# Nanobody replacements against a DUF177 domain-containing protein

The binder covers a mixed surface of strands, loops and helices on a DUF177 domain-containing protein from Verrucomicrobiota, where hydrophobic side chains lie among acidic and basic ones. Every structure and effect described here is computed, and none has been confirmed by experiment.

Target sequence: MKKHLVIDLASLPEEGKSFAGELSQEIFDLPEGDAQPVGPLVYDLWVQRFSSELLLTGTLSAPFEFTCVRTLHPFVQTIHLEGAAVSVEIGREGELDVTEGLREEVLINFPVDPRCEEGDVPQKCEIDSRYLSVDKVPEDGLPTPPRAGSDDRWSALDKLKDQKDQL

Starting nanobody: QVQLQESGGGLVQAGGSLRLSCAGSGRGFEYYDLAWFRQAPGKEREFVSSITAIDGVTVYRDSVKGRFTIARDNAANAVYLQMNSLKPEDTAVYYCAALLVPIERIYWGQGTQVTVSS

Numbering runs sequentially along each chain and follows no antibody scheme. Residues belong to the binder unless marked as the target's. Each variant is made from, and compared with, the parent sequence, meaning the best design up to that point.

## I106A

I106 in CDR3 is shortened to alanine. Its contacts are unknown, since the starting nanobody cannot be placed reliably on the target. Predicted binding is weaker. The variant has no dependable pose either, so the cause is unclear, and I106 stays.

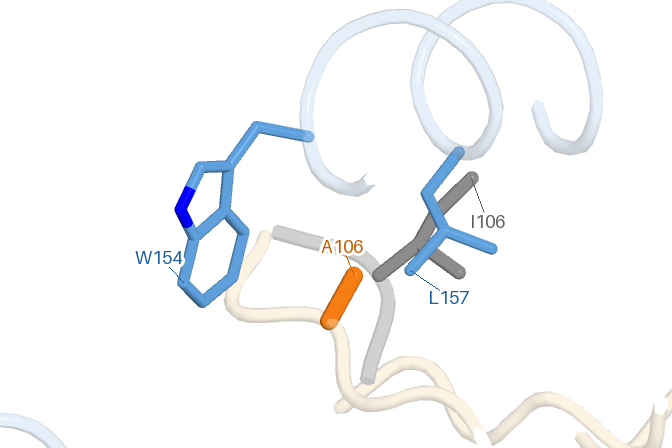
I106A near target W154 and L157, with the old binder laid onto the new pose, the old side chain gray, the new one orange and target residues blue. These views use one predicted model apiece and draw its polar contacts as dashes; a bond that most other predictions lack is treated as absent in the text.

## Y107M

Flexible methionine replaces Y107, a CDR3 residue with no established partners. The calculation finds little difference. Placement remains uncertain, and the parent sequence is kept.

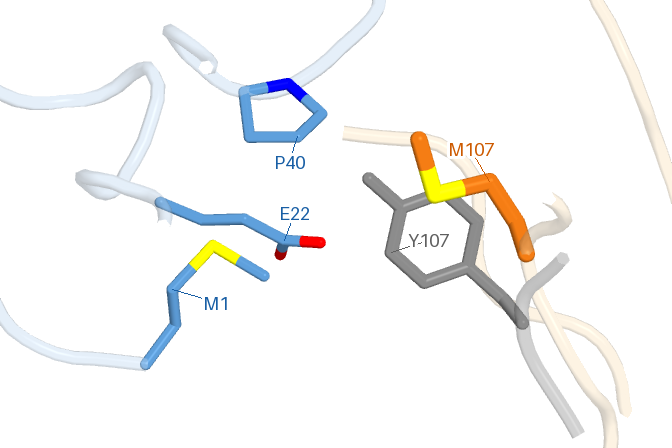
Y107M beside target M1, E22 and P40.

## S50I, V59M, I103L and Y107W

This variant combines S50I and V59M in CDR2 with I103L and Y107W in CDR3, all at positions without known contacts. The set is disfavored by the calculation and dropped. No reliable pose emerges to suggest which replacement matters.

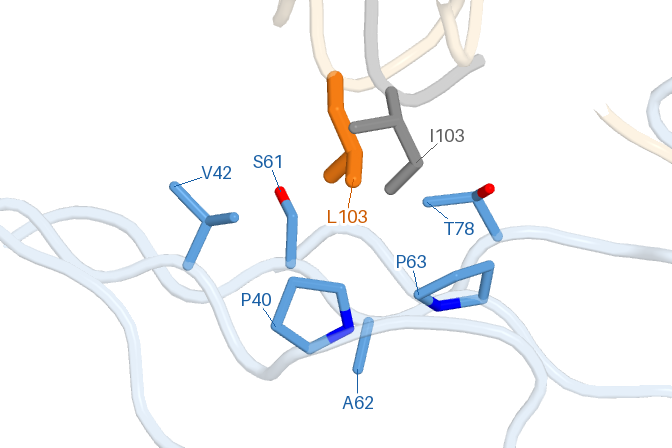
I103L among target P40, V42, S61, A62, P63 and T78.

## Y32N

In CDR1, Y32, whose partners are also undefined, becomes a small polar asparagine. Predicted binding weakens, so tyrosine stays. The complex is still too uncertain to supply a reason.

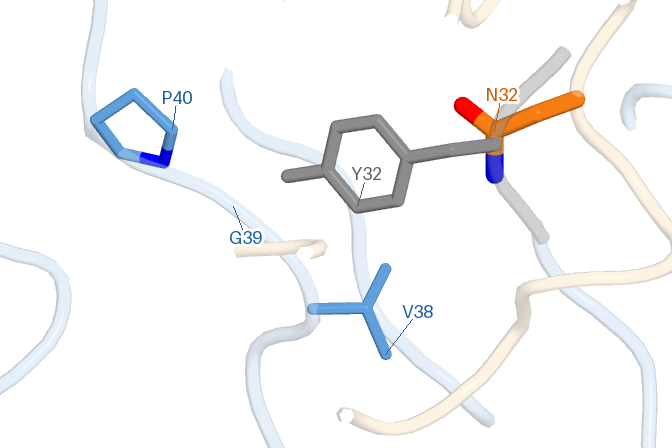
Y32N next to target V38, G39 and P40.

## Y107D

Aspartate puts a negative charge in place of the CDR3 ring of Y107, still without assigned contacts. The calculation disfavors it, and it is discarded. Since methionine is tolerated, the position may prefer a sizable uncharged side chain, though no trustworthy pose supports this.

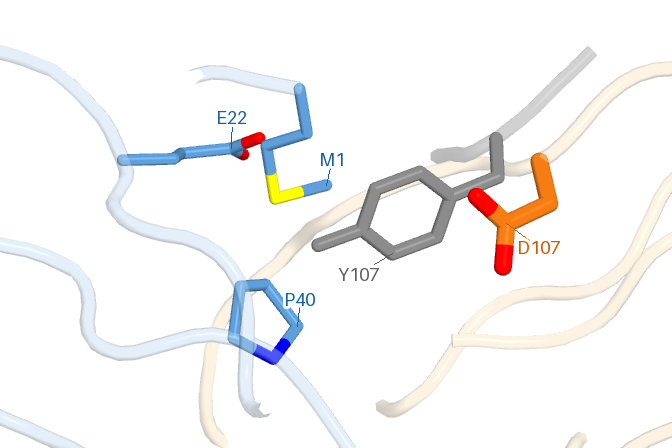
Y107D with target M1, E22 and P40.

## R105Y

R105 in CDR3, likewise unplaced, changes to tyrosine. Predicted binding is stronger, and this variant becomes the parent sequence. The nanobody now takes a defined pose, with Y105 resting against target M1, E22 and P40. A flat ring probably suits the nonpolar methionine and proline better than a flexible, charged arginine does.

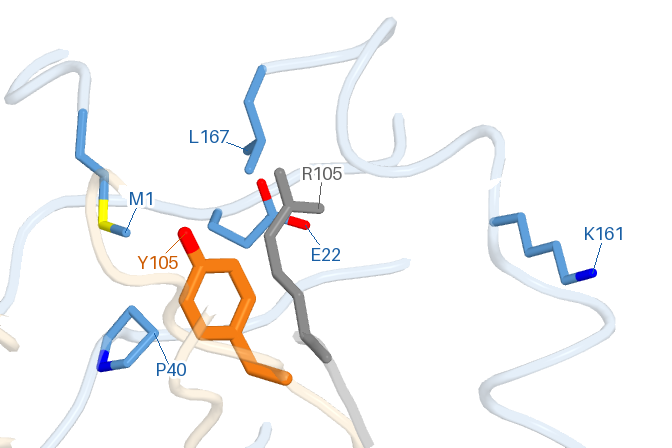
R105Y with target M1, E22, P40, K161 and L167.

## G56T and T58S

Both replacements lie in CDR2, where G56 has no consistent partner and T58 grazes target P146. Predicted binding is essentially unchanged, and neither is kept. T56 brushes target T144, while S58 lies against target P146 and forms a backbone-to-backbone hydrogen bond with target R147. These added loop contacts bring no evident net benefit.

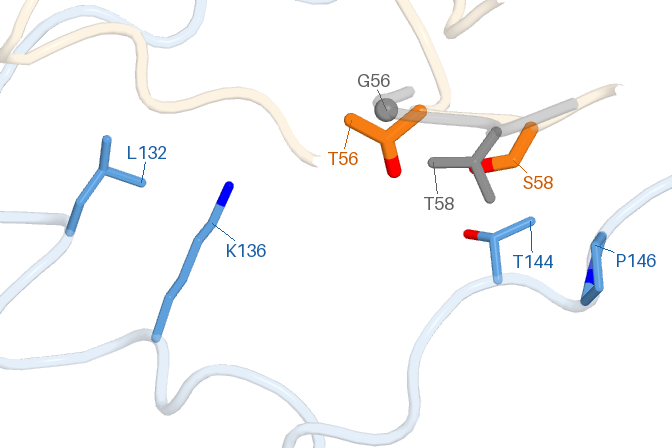
T58S and G56T near target L132, K136, T144 and P146.

## I54F

Phenylalanine replaces I54, which sits against target V121 from CDR2. The calculation has no clear preference, so I54 remains. The ring reaches target V121 and K124, and the pose shifts. Y31 leaves target F75, V121 and K124 for a hydrogen bond to target E65, an acid that E30 also approaches. Gains and losses may cancel.

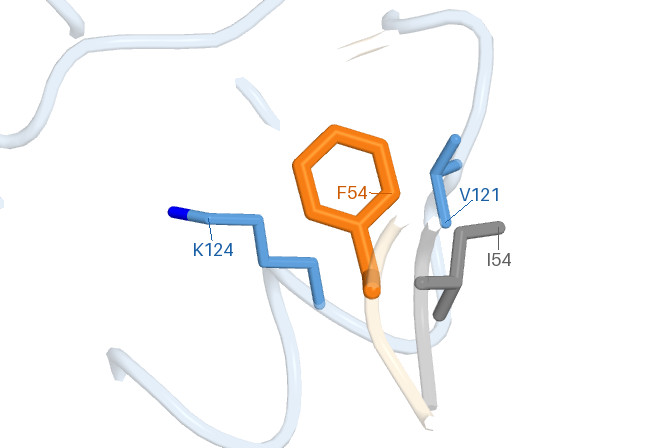
I54F with target V121 and K124, the old binder laid onto the new pose.

## E30F and I106L

E30 in CDR1, only just reaching target K124, becomes phenylalanine, and I106 in CDR3, packed against target L157, becomes leucine. Predicted binding is far weaker, and the pair is rejected. The nanobody no longer has a reliable placement. Either the bulky ring or the altered branching at 106 could be responsible.

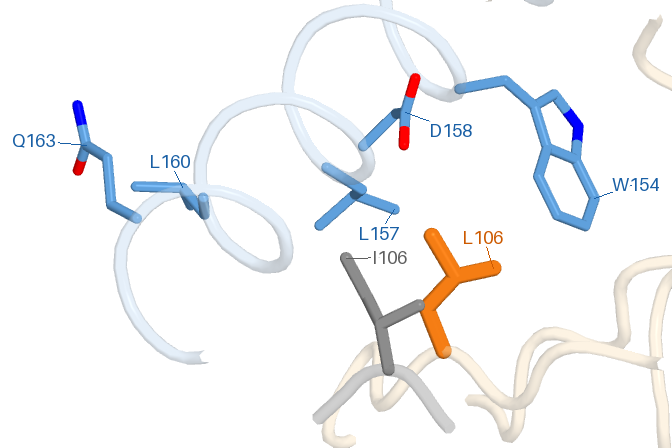
I106L among target W154, L157, D158, L160 and Q163.

## T52D

Aspartate replaces T52, a CDR2 residue in marginal contact with target R153. This is favored by the calculation and carried forward. D52 lightly touches target R147 and R153, and nearby D55 gains a salt bridge to target R147. The added negative charge likely complements the two arginines even without close packing.

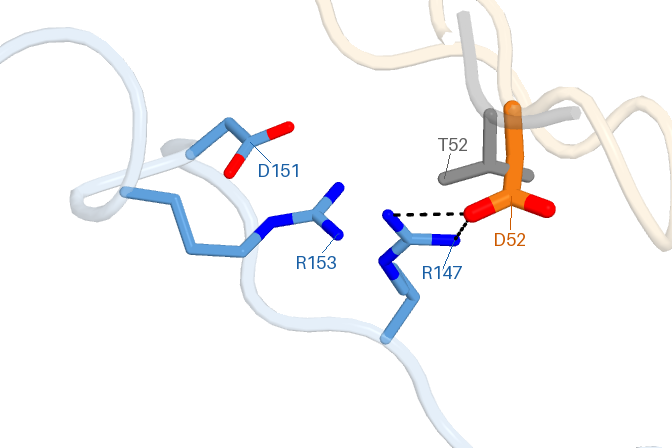
T52D near target R147, D151 and R153.

## L34S and L99D

Two leucines turn polar: L34 in CDR1, which skims target W154, and L99 in CDR3, which lies against target W154 and L157. Predicted binding is weaker, leaving the parent sequence unchanged. D99 forms a salt bridge with target R153 and still meets target W154. However, the pose moves, R45 loses its salt bridge to target D158, and Y31 trades target V121 and K124 for target E65. The losses may outweigh the gains, but neither replacement can be singled out.

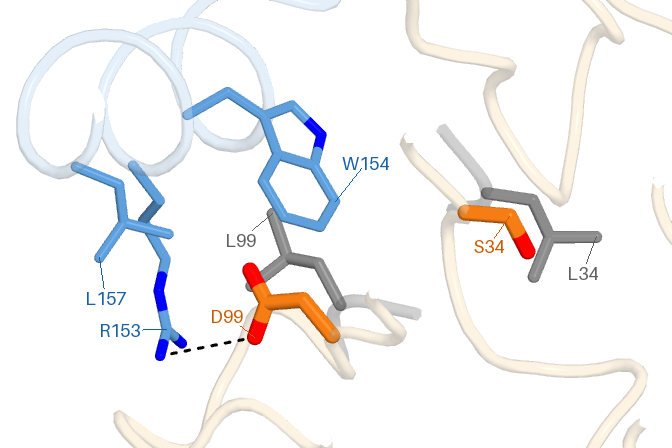
L99D and L34S with target R153, W154 and L157.

## L99D and P102G

Here L99D is paired with P102G, also in CDR3. In the parent sequence, L99 contacts target W154 and L157, and P102 contacts target T78 and D120. The calculation favors the pair, and both are adopted.

D99 again bridges to target R153 and packs against target W154, while the G102 backbone hydrogen-bonds to target T78. The pose shifts, bringing Y31 to target V38 and E65. Glycine may give the loop the freedom to accommodate aspartate. The two L99D variants share a salt bridge yet fare differently, so that contact alone does not decide the result.

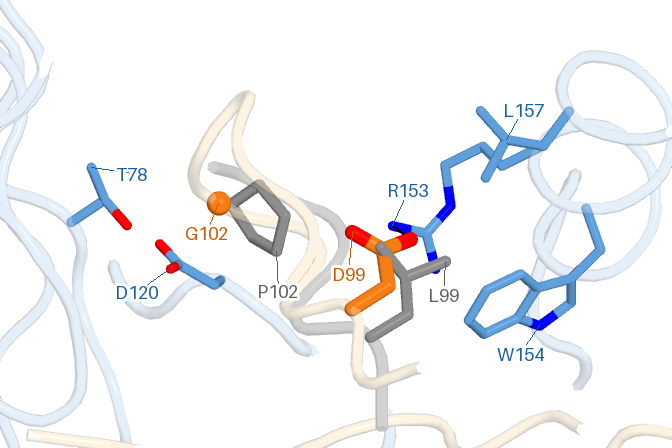
L99D and P102G with target T78, D120, R153, W154 and L157.

## R27M, A97M, D99I and G102S

R27M removes a CDR1 arginine that forms salt bridges with target E32 and E65 and leans on target Q36. In CDR3, A97M, D99I and G102S change the alanine against target W154, the aspartate paired with target R153 and the glycine bonded to target T78. The combination is strongly disfavored by the calculation and set aside.

In a shifted pose, M27 meets target V38 and V76, and S102 hydrogen-bonds to target T78 and D120. M97 and I99 touch target L157 instead of target W154, the former only faintly. Lost salt bridges and tryptophan packing plausibly contribute, though the four effects cannot be separated.

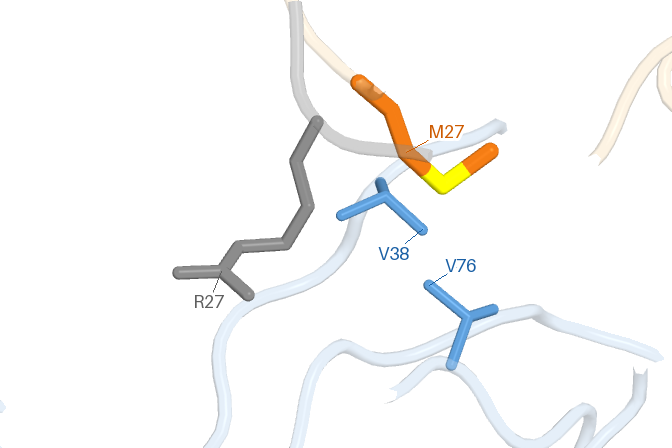
R27M with target V38 and V76, the old binder laid onto the new pose.

## L34S, A35G, I54L and V59Q

L34S and A35G shrink two CDR1 residues that touch target W154, lightly and closely respectively. In CDR2, I54L changes a residue against target V121, K124 and R147, and V59Q one that grazes target D151. Predicted binding strengthens, and all four enter the parent sequence.

L54 settles against target Q123, K124 and I127, and Q59 hydrogen-bonds to target D151. S34 and G35 only skim target W154, and I106 moves from target L157 to target L160. The new helix packing and hydrogen bond may explain the gain, but the credit belongs to the group.

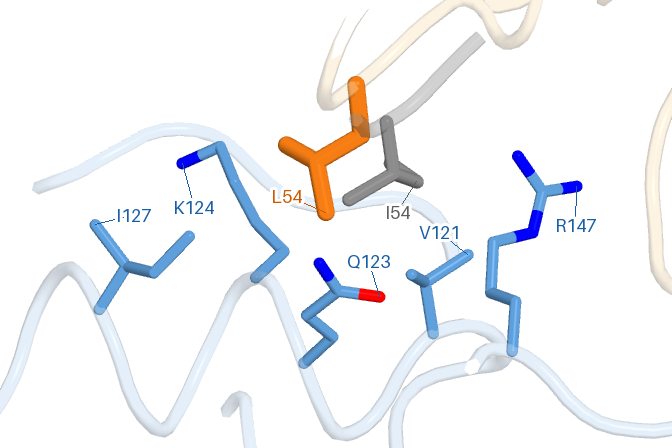
I54L among target V121, Q123, K124, I127 and R147.

## G28Q and Y31V

In CDR1, glutamine replaces G28, which brushes target V38. Valine replaces Y31, which lies against target V38, E65 and V76 and hydrogen-bonds to that glutamate. Predicted binding is much weaker, and neither is retained. The pose becomes uncertain. Valine lacks tyrosine's reach and hydroxyl, a plausible cause, although losing glycine's flexibility could also matter.

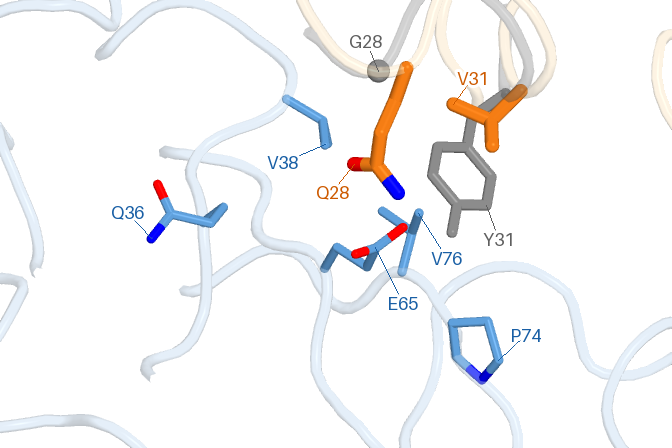
Y31V and G28Q with target Q36, V38, E65, P74 and V76, the variant laid onto the earlier design's pose.

## S50T and I103T

Threonine replaces both S50 in CDR2, which abuts target W154, and I103 in CDR3, which rests on target P40 and P63. The calculation heavily disfavors this variant, so the parent sequence stands. No dependable pose remains. An extra methyl might crowd the tryptophan, or a smaller, polar residue might cover the prolines poorly.

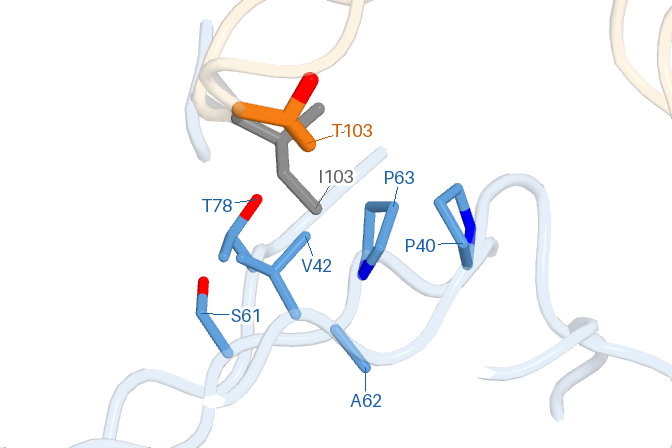
I103T among target P40, V42, S61, A62, P63 and T78.

## E104L

Leucine replaces E104, the CDR3 partner in a salt bridge with target K159. Predicted binding is far weaker, and glutamate stays. L104 makes only glancing contact with target L157, while Y31, F37 and V101 lose packing contacts. The charge pair probably helps hold CDR3 in position, which leucine cannot do in the same way.

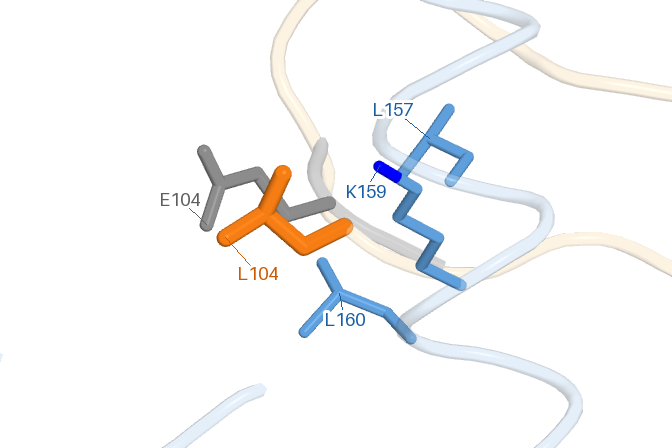
E104L near target L157, K159 and L160.

## The resulting design

The best design carries L34S, A35G, T52D, I54L, V59Q, L99D, P102G and R105Y. Its predicted binding is far stronger than that of the starting nanobody, and its interface is modelled with confidence.

Final sequence: QVQLQESGGGLVQAGGSLRLSCAGSGRGFEYYDSGWFRQAPGKEREFVSSIDALDGVTQYRDSVKGRFTIARDNAANAVYLQMNSLKPEDTAVYYCAADLVGIEYIYWGQGTQVTVSS

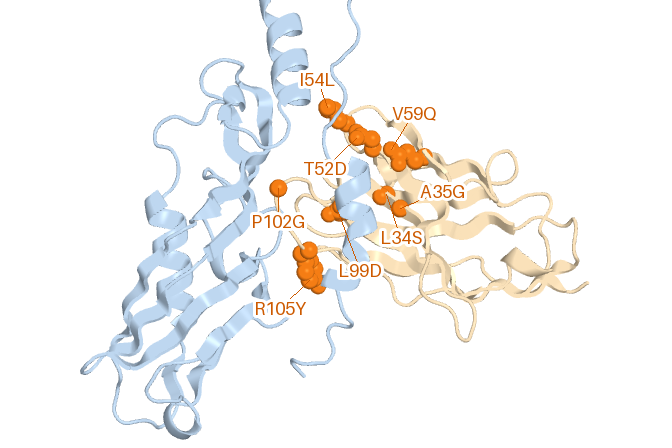
The whole final complex, with the target pale blue, the binder pale orange and side chains that differ from the start as orange spheres.

## What this target wants from a binder

The predictions favor acidic side chains facing the target's basic ones. D33, D52 and D99 engage the pair of target R147 and R153, and E104 pairs with target K159. Single replacements support the acids at 52 and 104 most directly.

They also favor aromatic and aliphatic cover for the strands and adjoining loops. Y105 and Y107 lie on target M1 and P40, I103 on target P40 and P63, and Y31 and Y32 on target V38, where both tyrosines also make hydrogen bonds. On the helices, small S50 and A97 join F37 around target W154, L54 meets target I127, and polar Q59 bonds to target D151, although none of these five has its contribution isolated.

The calculation argues against leucine at 104 and, in the starting design, asparagine at 32, alanine at 106 and aspartate at 107. With less certainty, because the replacements come in groups, it disfavors shrinking Y31, making I103 polar, enlarging S50 or A97, removing the charges at 27 and 99, and combining E30F with I106L.